Mutating a nanobody against a DUF4177 domain-containing protein

The target is a DUF4177 domain-containing protein from Chloroflexota.

Target sequence: MAATRWLYATVDFIREKAQVTVLMPNGDHRVTAVESEDEAFTVIAQMGSEGWELTGAEQQVRTRVLIEATYTDFRRLWFKKPIDG

Starting nanobody and first template, numbered sequentially: QVQLVESGGGLVQAGGSLRLSCAVSGRISDNDVLGWFRQAPGKEREFVAGIDLDDGKTYVADSAKGRFTISRDNAKNSVYLQMDSLKPEDTALYYCAAEILVWDYDSLDWVDYLYWGQGTQVTVSS

This is the structural model for those sequences.
Amino acid sequence: MAATRWLYATVDFIREKAQVTVLMPNGDHRVTAVESEDEAFTVIAQMGSEGWELTGAEQQVRTRVLIEATYTDFRRLWFKKPIDG
Amino acid sequence: QVQLVESGGGLVQAGGSLRLSCAVSGRISDNDVLGWFRQAPGKEREFVAGIDLDDGKTYVADSAKGRFTISRDNAKNSVYLQMDSLKPEDTALYYCAAEILVWDYDSLDWVDYLYWGQGTQVTVSS
Repeated sequence: MAATRWLYATVDFIREKAQVTVLMPNGDHRVTAVESEDEAFTVIAQMGSEGWELTGAEQQVRTRVLIEATYTDFRRLWFKKPIDG
Repeated sequence: QVQLVESGGGLVQAGGSLRLSCAVSGRISDNDVLGWFRQAPGKEREFVAGIDLDDGKTYVADSAKGRFTISRDNAKNSVYLQMDSLKPEDTALYYCAAEILVWDYDSLDWVDYLYWGQGTQVTVSS
């Protein structure tokens, strides 16, 4: 039997919005915009019901060059789901 | 793609006022920052004022505090720099700038891009 194969996805939180990116095995990427944090939490719950597992989280500290301000409201969640599992 | 076009520069006497305008074309979002920089002859380009489009918070360089005000008109997609109590040392080429957060398909990450206008000359005579 072959080892488990995985689909991967990220959910990025950018201020009060989010984006879901699904990495396809053929090298394509599906990107879906999410217009609010509330909608993003609903999407994450739905991902869990479809078999996606949260595998990591990171915060990104960004410095905006024009105003030299540092932000911590850019976060990325990593998910995986077995293929044919 | 973003383009920035400055206007409103000119010659003014010390103590006078000018209002610079920056027309912004292209897509701008609440994740972006707009600002003004200036460069005097023989000096490096320096920050003057900036505005965070998310919360409208403004930032003003110490040399301009109390004299310059940055603002935005969402309806006109324009950024303004109101300059009061002008001094000869304010003489410079003033640039509008934008810091745009863009999704980069190749890196699968968000990247900041800097865009600059061509500049508008402000000359303050004594």

All structures and effects on binding described here are computed by a model rather than measured.

1. Tyr105, in the binder's CDR3, rests against target His29. What does Tyr105Ser do? Prediction: Computed binding is essentially unchanged, and the template stays. Serine hardly reaches His29, which suggests that the packing of the tyrosine ring contributes little.

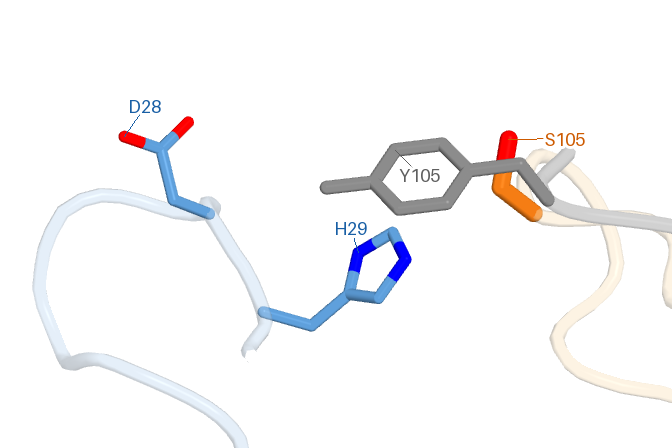
Tyr105Ser, with the old side chain in gray, the new one in orange, and target Asp28 and His29 in blue. Only one of the repeated predictions is pictured each time, with dashes for its possible hydrogen bonds; the text follows the consensus of the predictions, so the two can differ.

2. Binder Asn31 and Leu108 use their backbones to hydrogen-bond to target Arg64 and Arg76, respectively, and the leucine also touches target His29. How does Asn31Asp with Leu108Gly fare? Prediction: The pair is computed to be unfavorable and is dropped. No reliable complex emerges, so the new contacts are unknown. Glycine may loosen CDR3, but the added charge could also be responsible.

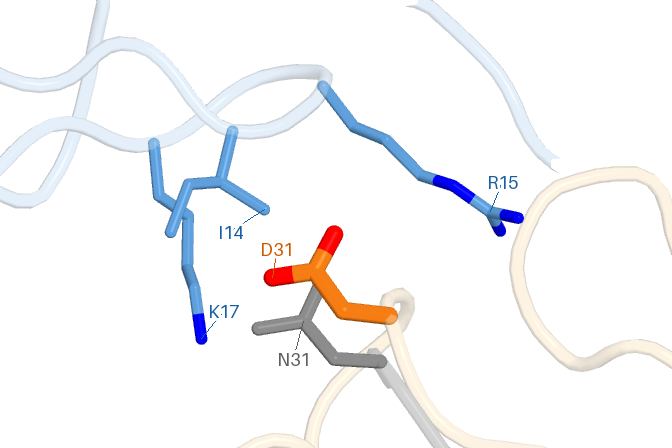
Asn31Asp, shown with target Ile14, Arg15 and Lys17.

3. Val33, in CDR1, lies against target Arg64, Leu66 and Ile67. What follows from Val33Gln? Prediction: Computed binding goes up, and this mutant becomes the template. Gln33 still touches Arg64 and Ile67 and adds hydrogen bonds to the target's Thr70 and Ile67 backbone. Binder Leu101 now meets target Ile14, although some packing around target Leu66 is lost. The longer amide side chain probably satisfies polar groups on this target loop that valine cannot.

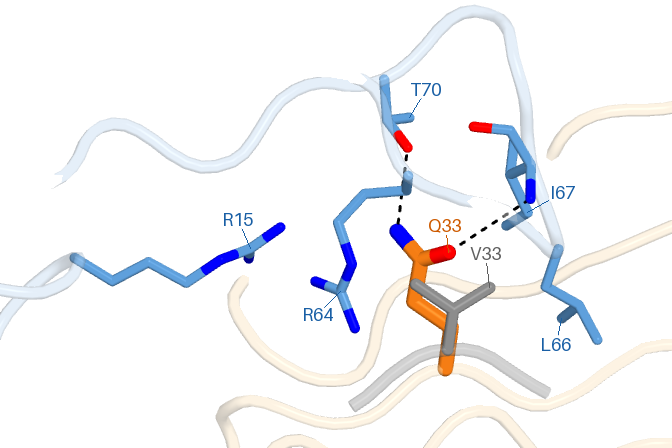
Val33Gln among target Arg64, Leu66, Ile67 and Thr70.

4. Binder Asp52 and Asp109 form salt bridges with target Arg15 and Arg62, respectively. Binder Leu101 touches target Ile14, while Trp110 covers target Ile14, Gln19 and Phe74. What happens with Asp52Gly, Leu101Phe, Asp109Phe and Trp110Phe? Prediction: There is a large predicted loss, and the template is retained. The complex cannot be modelled with confidence. Removing acids that face arginines while reshaping the hydrophobic contacts is plausibly costly, but no single mutation can be blamed.

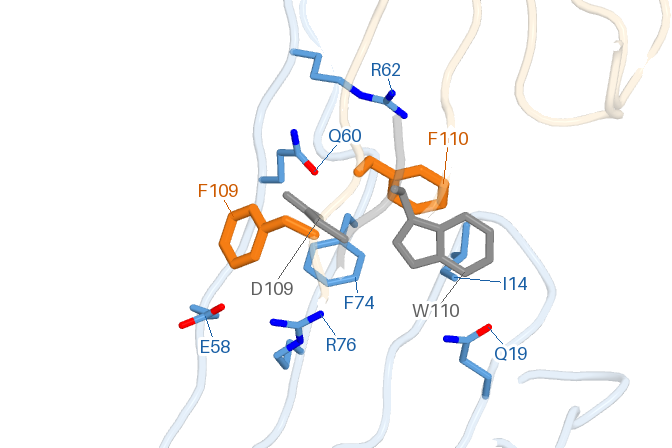
Trp110Phe and Asp109Phe, with target Ile14, Gln19, Arg62, Phe74 and Arg76.

5. In CDR3, Asp109 pairs with target Arg62, and Leu114 touches target Leu66. How does Asp109Pro with Leu114Ile compare? Prediction: The mutant is inferior by the score and is set aside. Pro109 trades the salt bridge for contact with target Gln60 and Phe74, and Ile114 shifts to target Val65. Binder Leu108 loses its hold on target His29 and Arg76, so proline may be distorting the neighboring backbone.

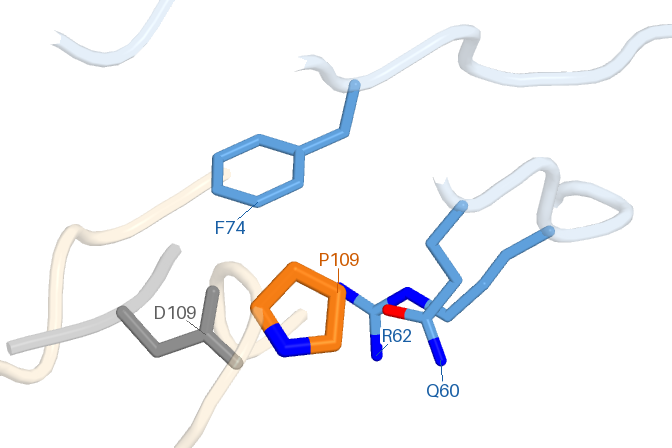
Asp109Pro near target Gln60, Arg62 and Phe74, with the old binder overlaid on the new pose.

6. Binder Gln33 hydrogen-bonds to target Ile67 and Thr70, while Gly50, in CDR2, only grazes Ile67. What is the effect of Gln33Leu with Gly50Ile? Prediction: Computed binding goes down sharply, so neither is kept. Leu33 still lies against target Arg64 and Ile67 but cannot make the hydrogen bonds, and Ile50 meets target Leu66 and Ile67. Extra hydrophobic contact apparently fails to replace the polar bonds, though bulk at position 50 may carry its own cost.

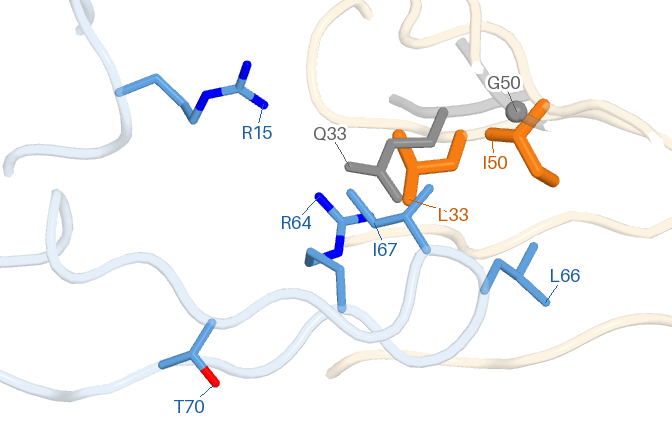
Gln33Leu and Gly50Ile beside target Arg64, Leu66, Ile67 and Thr70.

7. Binder Asp32 and Gly35 lightly brush target Arg64 and Leu66, respectively. Binder Asp54 pairs with target Arg15, and Leu108 contacts target His29 and Arg76. What comes of Asp32Gly, Gly35Glu, Asp54Thr and Leu108Thr? Prediction: The set is computed to be strongly unfavorable and is discarded. With no dependable structure, the cause is uncertain. One possibility is that glutamate at position 35 forces a charge against the target's nonpolar Leu66.

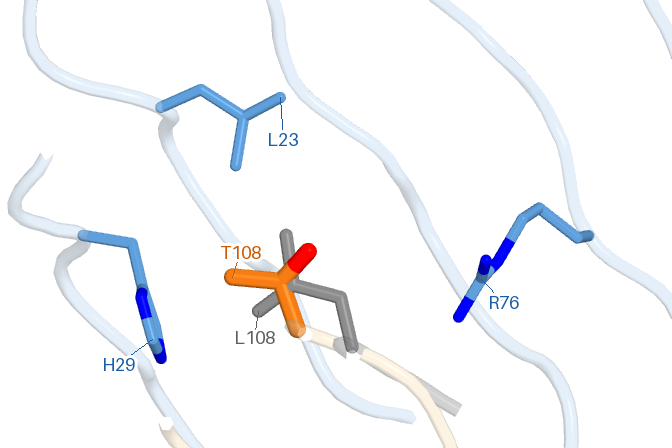
Leu108Thr, shown with target Leu23, His29 and Arg76.

8. Binder Asp32, Gly50 and Ala98 make only marginal contact with target Arg64, Ile67 and Leu66, respectively, while binder Asp52 pairs with target Arg15. What do Asp32Ser, Gly50Pro, Asp52Met and Ala98Pro do together? Prediction: A large predicted loss leaves the template in place. No trustworthy binding arrangement is found. The prolines may disturb the strands supporting the binding loops, and methionine cannot maintain a salt bridge.

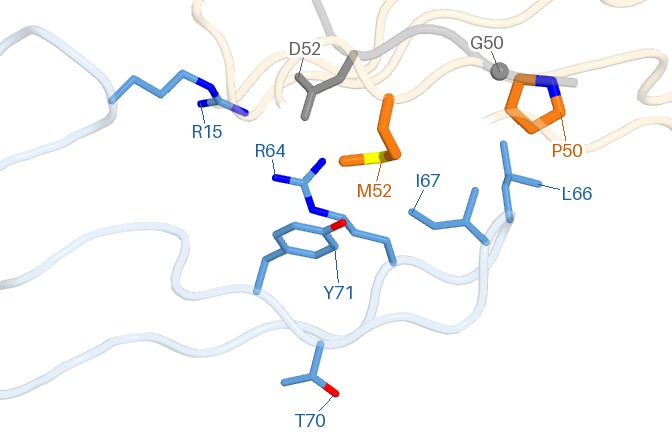
Asp52Met and Gly50Pro, with target Arg15, Arg64, Ile67 and Thr70.

9. In CDR2, Gly50 scarcely reaches target Ile67, and Tyr59 rests on target Ile67 and Thr70. How does Gly50Tyr with Tyr59Phe fare? Prediction: Computed binding goes down, and the pair is dropped. Tyr50 takes over the contacts with Ile67 and Thr70, Phe59 has no stable partner, and binder Gln33 loses its hydrogen bonds. The new ring seems to displace the glutamine from the target loop.

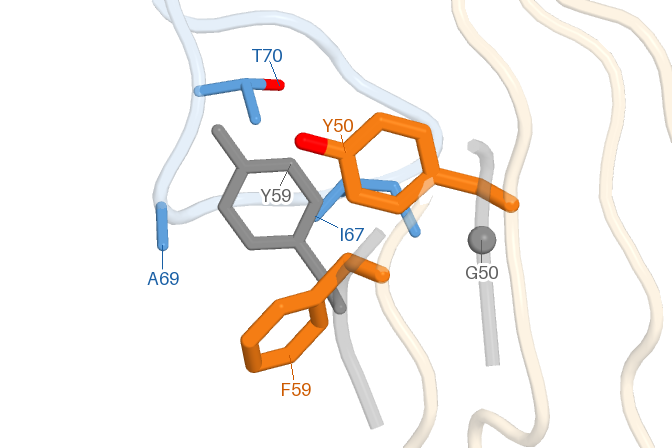
Tyr59Phe and Gly50Tyr beside target Ile67, Ala69 and Thr70.

10. Binder Tyr59 touches target Ile67 and Thr70, and binder Leu114 touches target Leu66. What results from Tyr59Glu with Leu114Phe? Prediction: The mutant is about level by the score, so the template stands. Glu59 keeps only the Ile67 contact, while Phe114 spans target Val65 and Leu66. Both positions may be tolerant, or a gain at one may offset a loss at the other.

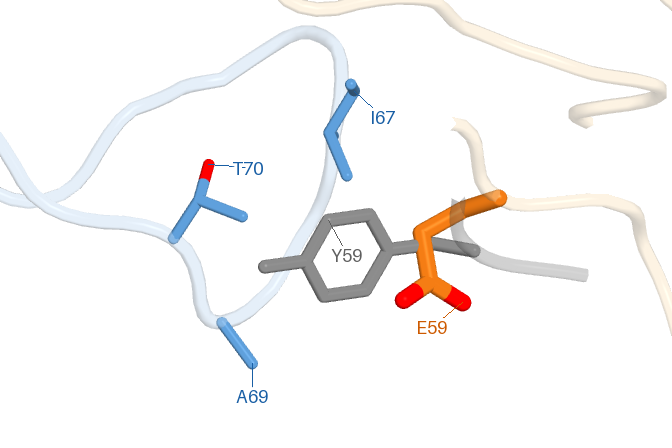
Tyr59Glu near target Ile67, Ala69 and Thr70.

11. Binder Asp109 forms a salt bridge with target Arg62. What does Asp109Glu do alone? Prediction: It is computed to be roughly neutral and is not adopted. Glu109 gives up the bridge and only skims target Arg76, while binder Trp103 gains contact with target Asp12. That particular salt bridge therefore appears dispensable in this template.

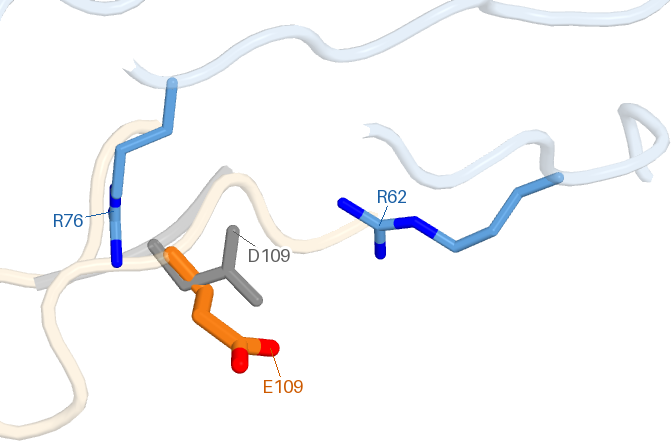
Asp109Glu, shown with target Arg62 and Arg76.

12. Binder Ile51 and Ala97 graze target Ile67 and Leu66, respectively. Binder Asp54 pairs with target Arg15 close to target Glu16, and Tyr59 lies on target Ile67 and Thr70. What follows from Ile51Val, Asp54Glu, Tyr59His and Ala97Gly? Prediction: This mutant is far inferior by the score and is rejected. Glu54 keeps the bridge and bonds to the Glu16 backbone, but remains near that residue's negative charge. His59 touches only Ile67, and binder Gln33 loses its hydrogen bonds, which may account for part of the decline.

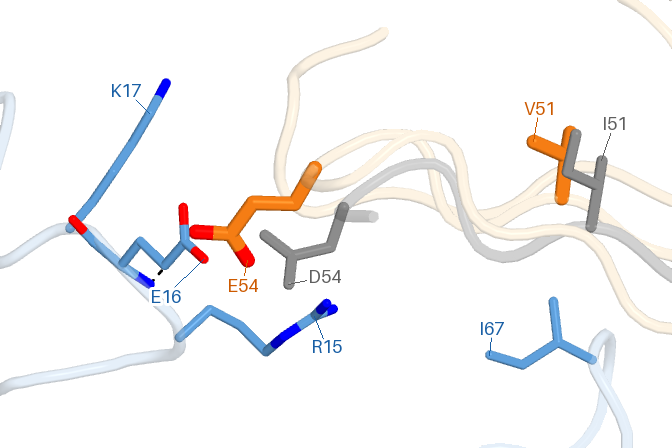
Asp54Glu and Ile51Val, with target Arg15, Glu16, Lys17 and Ile67.

13. Binder Gly35 is just within reach of target Leu66, while binder Leu108 touches target His29 and bonds through its backbone to target Arg76. How does Gly35Ala with Leu108Ser compare? Prediction: The result is a predicted loss, and neither is kept. Ala35 meets Leu66, and Ser108 preserves the backbone bond but leaves His29. Binder Gln33 also loses its bond to target Ile67, perhaps because the added methyl group nudges the target loop.

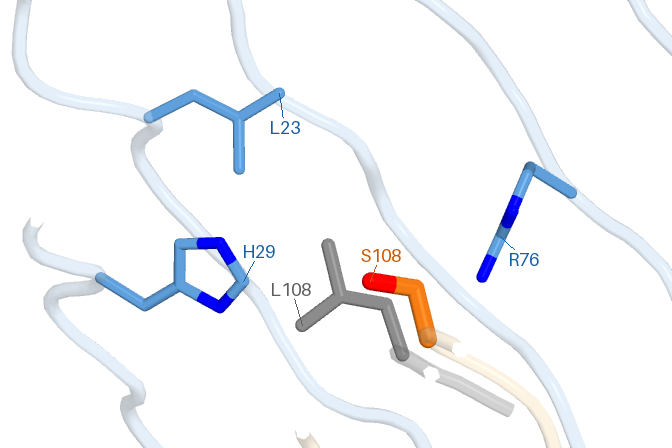
Leu108Ser beside target Leu23, His29 and Arg76.

14. In CDR2, Asp54 pairs with target Arg15 near target Glu16, and Tyr59 touches target Ile67 and Thr70. In CDR3, Tyr105 lies on target His29 and Val31, and Asp109 pairs with target Arg62. What happens with Asp54Ser, Tyr59Ser, Tyr105Asp and Asp109Glu? Prediction: The combination is computed to be favorable and becomes the template. Asp105 hydrogen-bonds to His29, Glu109 forms a salt bridge with target Arg76, and the serines make little contact. The new polar bonds and relief of repulsion from Glu16 may outweigh the lost contacts, though the contributions cannot be separated.

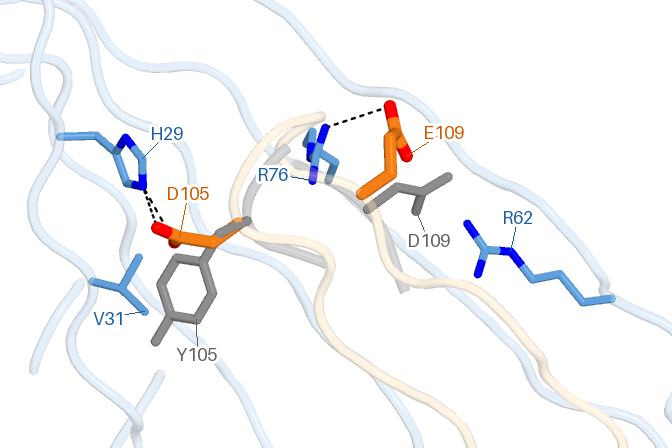
Tyr105Asp and Asp109Glu, with target His29, Val31, Arg62 and Arg76.

15. In CDR1, Asp30 has no consistent target contact and Leu34 grazes target Leu66. In CDR3, Leu101 touches target Ile14 and Asp105 bonds to target His29. What do Asp30Ser, Leu34Tyr, Leu101Phe and Asp105Asn do? Prediction: Computed binding goes down steeply, and the template is unchanged. Asn105 keeps the His29 bond and Phe101 extends to target Arg62 and Phe74, but binder Gln33 loses its bond to target Thr70. The larger rings may strain the fit, either at the interface or in the nanobody core, where position 34 usually points.

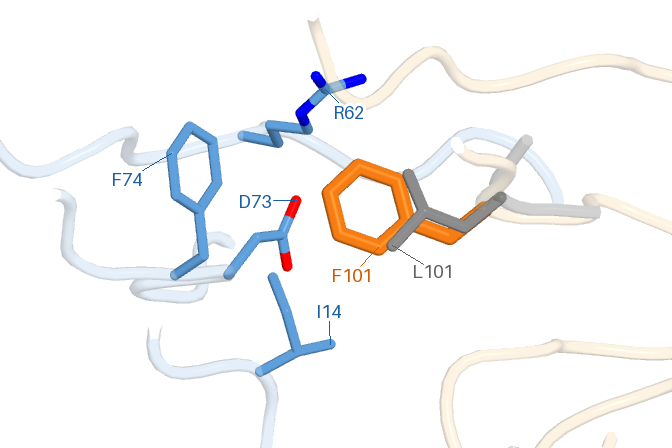
Leu101Phe among target Ile14, Arg62, Asp73 and Phe74.

16. Binder Ile28 makes no lasting contact with the target, and binder Ser59 only brushes target Ile67. What is the effect of Ile28Leu with Ser59Tyr? Prediction: A predicted gain makes this mutant the template. The restored Tyr59 lies against target Ile67 and Thr70, although binder Glu99 loses a hydrogen bond to the backbone of target Leu66. Renewed aromatic packing is a plausible explanation, but an indirect effect of Leu28 cannot be excluded.

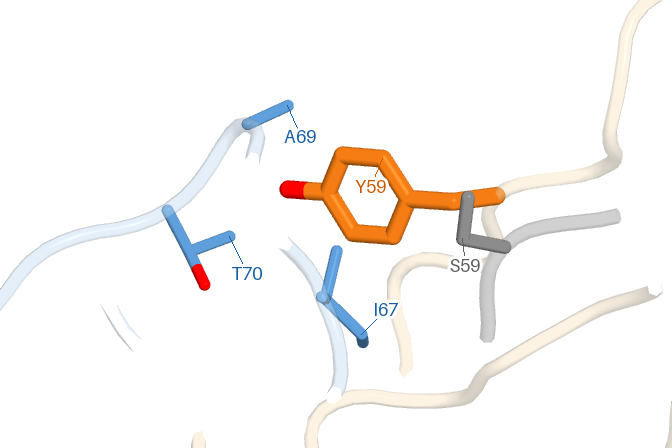
Ser59Tyr beside target Ile67, Ala69 and Thr70.

17. Binder Leu101 now sits against target Ile14 and Arg15, and binder Asp105 bonds to target His29. How does Leu101Asp with Asp105Ser fare? Prediction: The pair is computed to be highly unfavorable and is dropped. Asp101 forms salt bridges with target Arg62 and Arg64, but Ser105 nearly loses His29. Binder Asn31 and Gln33 also lose their bonds to the target backbone at Arg15 and Ile67. Burying a charge beside Ile14 may cost more than the new bridges return.

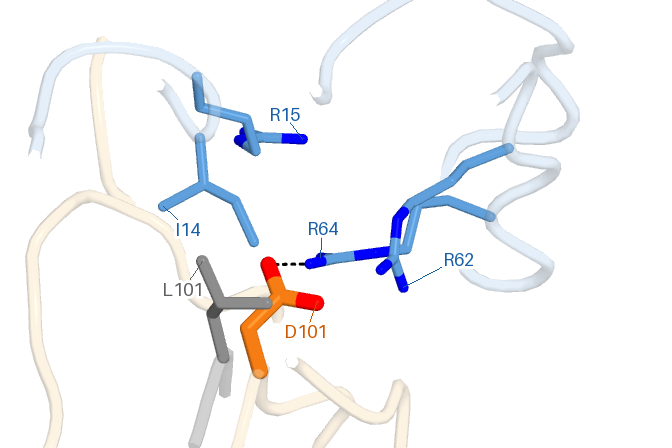
Leu101Asp among target Ile14, Arg15, Arg62 and Arg64.

18. With binder Leu101 still against target Ile14 and Arg15, what does Leu101Tyr do alone? Prediction: It brings a large predicted loss, so leucine stays. Tyr101 keeps Ile14 but exchanges Arg15 for target Arg62 and Asp73. Binder Asn31 and Asp112 lose their polar links to Arg15, and binder Trp110 parts from target Phe74. The ring is probably too bulky to fit without unsettling its neighbors.

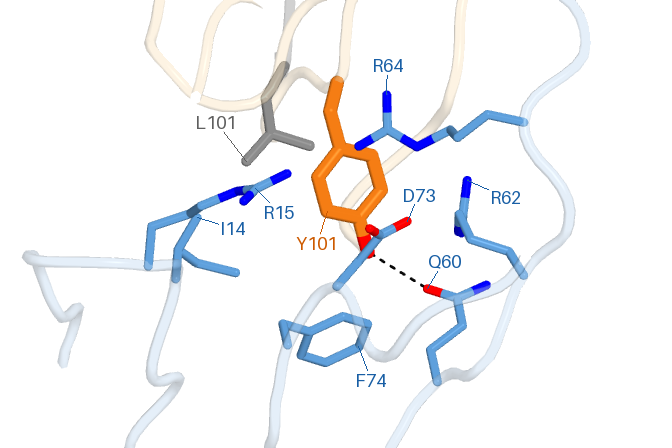
Leu101Tyr, with target Ile14, Arg15, Arg62, Asp73 and Phe74.

The best design overall is mutant 16, which differs from the start by Ile28Leu, Val33Gln, Asp54Ser, Tyr105Asp and Asp109Glu. Its predicted binding is far superior to that of the starting nanobody, and its interface is modelled with confidence.

Final sequence: QVQLVESGGGLVQAGGSLRLSCAVSGRLSDNDQLGWFRQAPGKEREFVAGIDLSDGKTYVADSAKGRFTISRDNAKNSVYLQMDSLKPEDTALYYCAAEILVWDDDSLEWVDYLYWGQGTQVTVSS

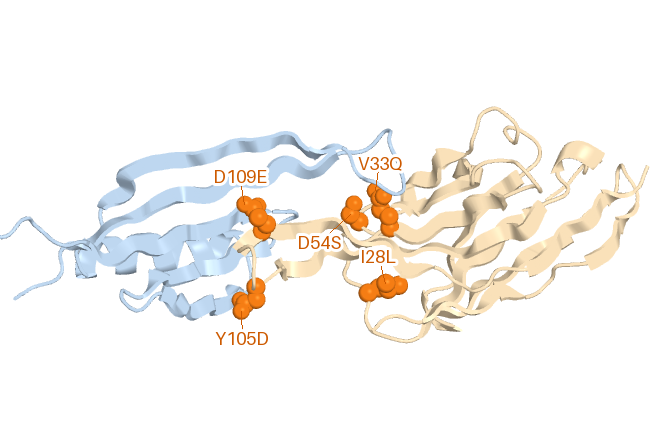
The whole final complex, with the target in pale blue, the binder in pale orange, and side chains that differ from the start as orange spheres.

The predictions favor a binder that holds the target loop from Arg64 to Thr70 with both hydrogen bonds and hydrophobic packing. Glutamine at binder position 33 has the clearest support: it gives a predicted gain alone, and every mutant seen to lose either of its hydrogen bonds is inferior. Binder Phe37, Tyr59 and Leu114 supply nonpolar surface against the same loop, although position 59 can vary in some combinations.

Around target Ile14, the favored binder has a moderately sized aliphatic residue, leucine, at position 101, together with the broad ring of Trp110. Its acidic Glu99, Glu109 and Asp112 meet the target's arginines, and its Leu108 and Asp105 engage target His29. Several of these roles rest on modelled contacts rather than isolated mutations, and position 105 appears tolerant. Neutral serine at binder position 54 avoids a like charge near target Glu16.

The predictions argue against tyrosine at binder position 101. Less certainly, because the mutations come in combinations, they also disfavor phenylalanine or aspartate there, replacing Gly35, Gly50 or Leu108, and adding prolines to the binding loops. Overall, they favor preserving the hydrogen bonds to the target's loops over adding packing or salt bridges at their expense.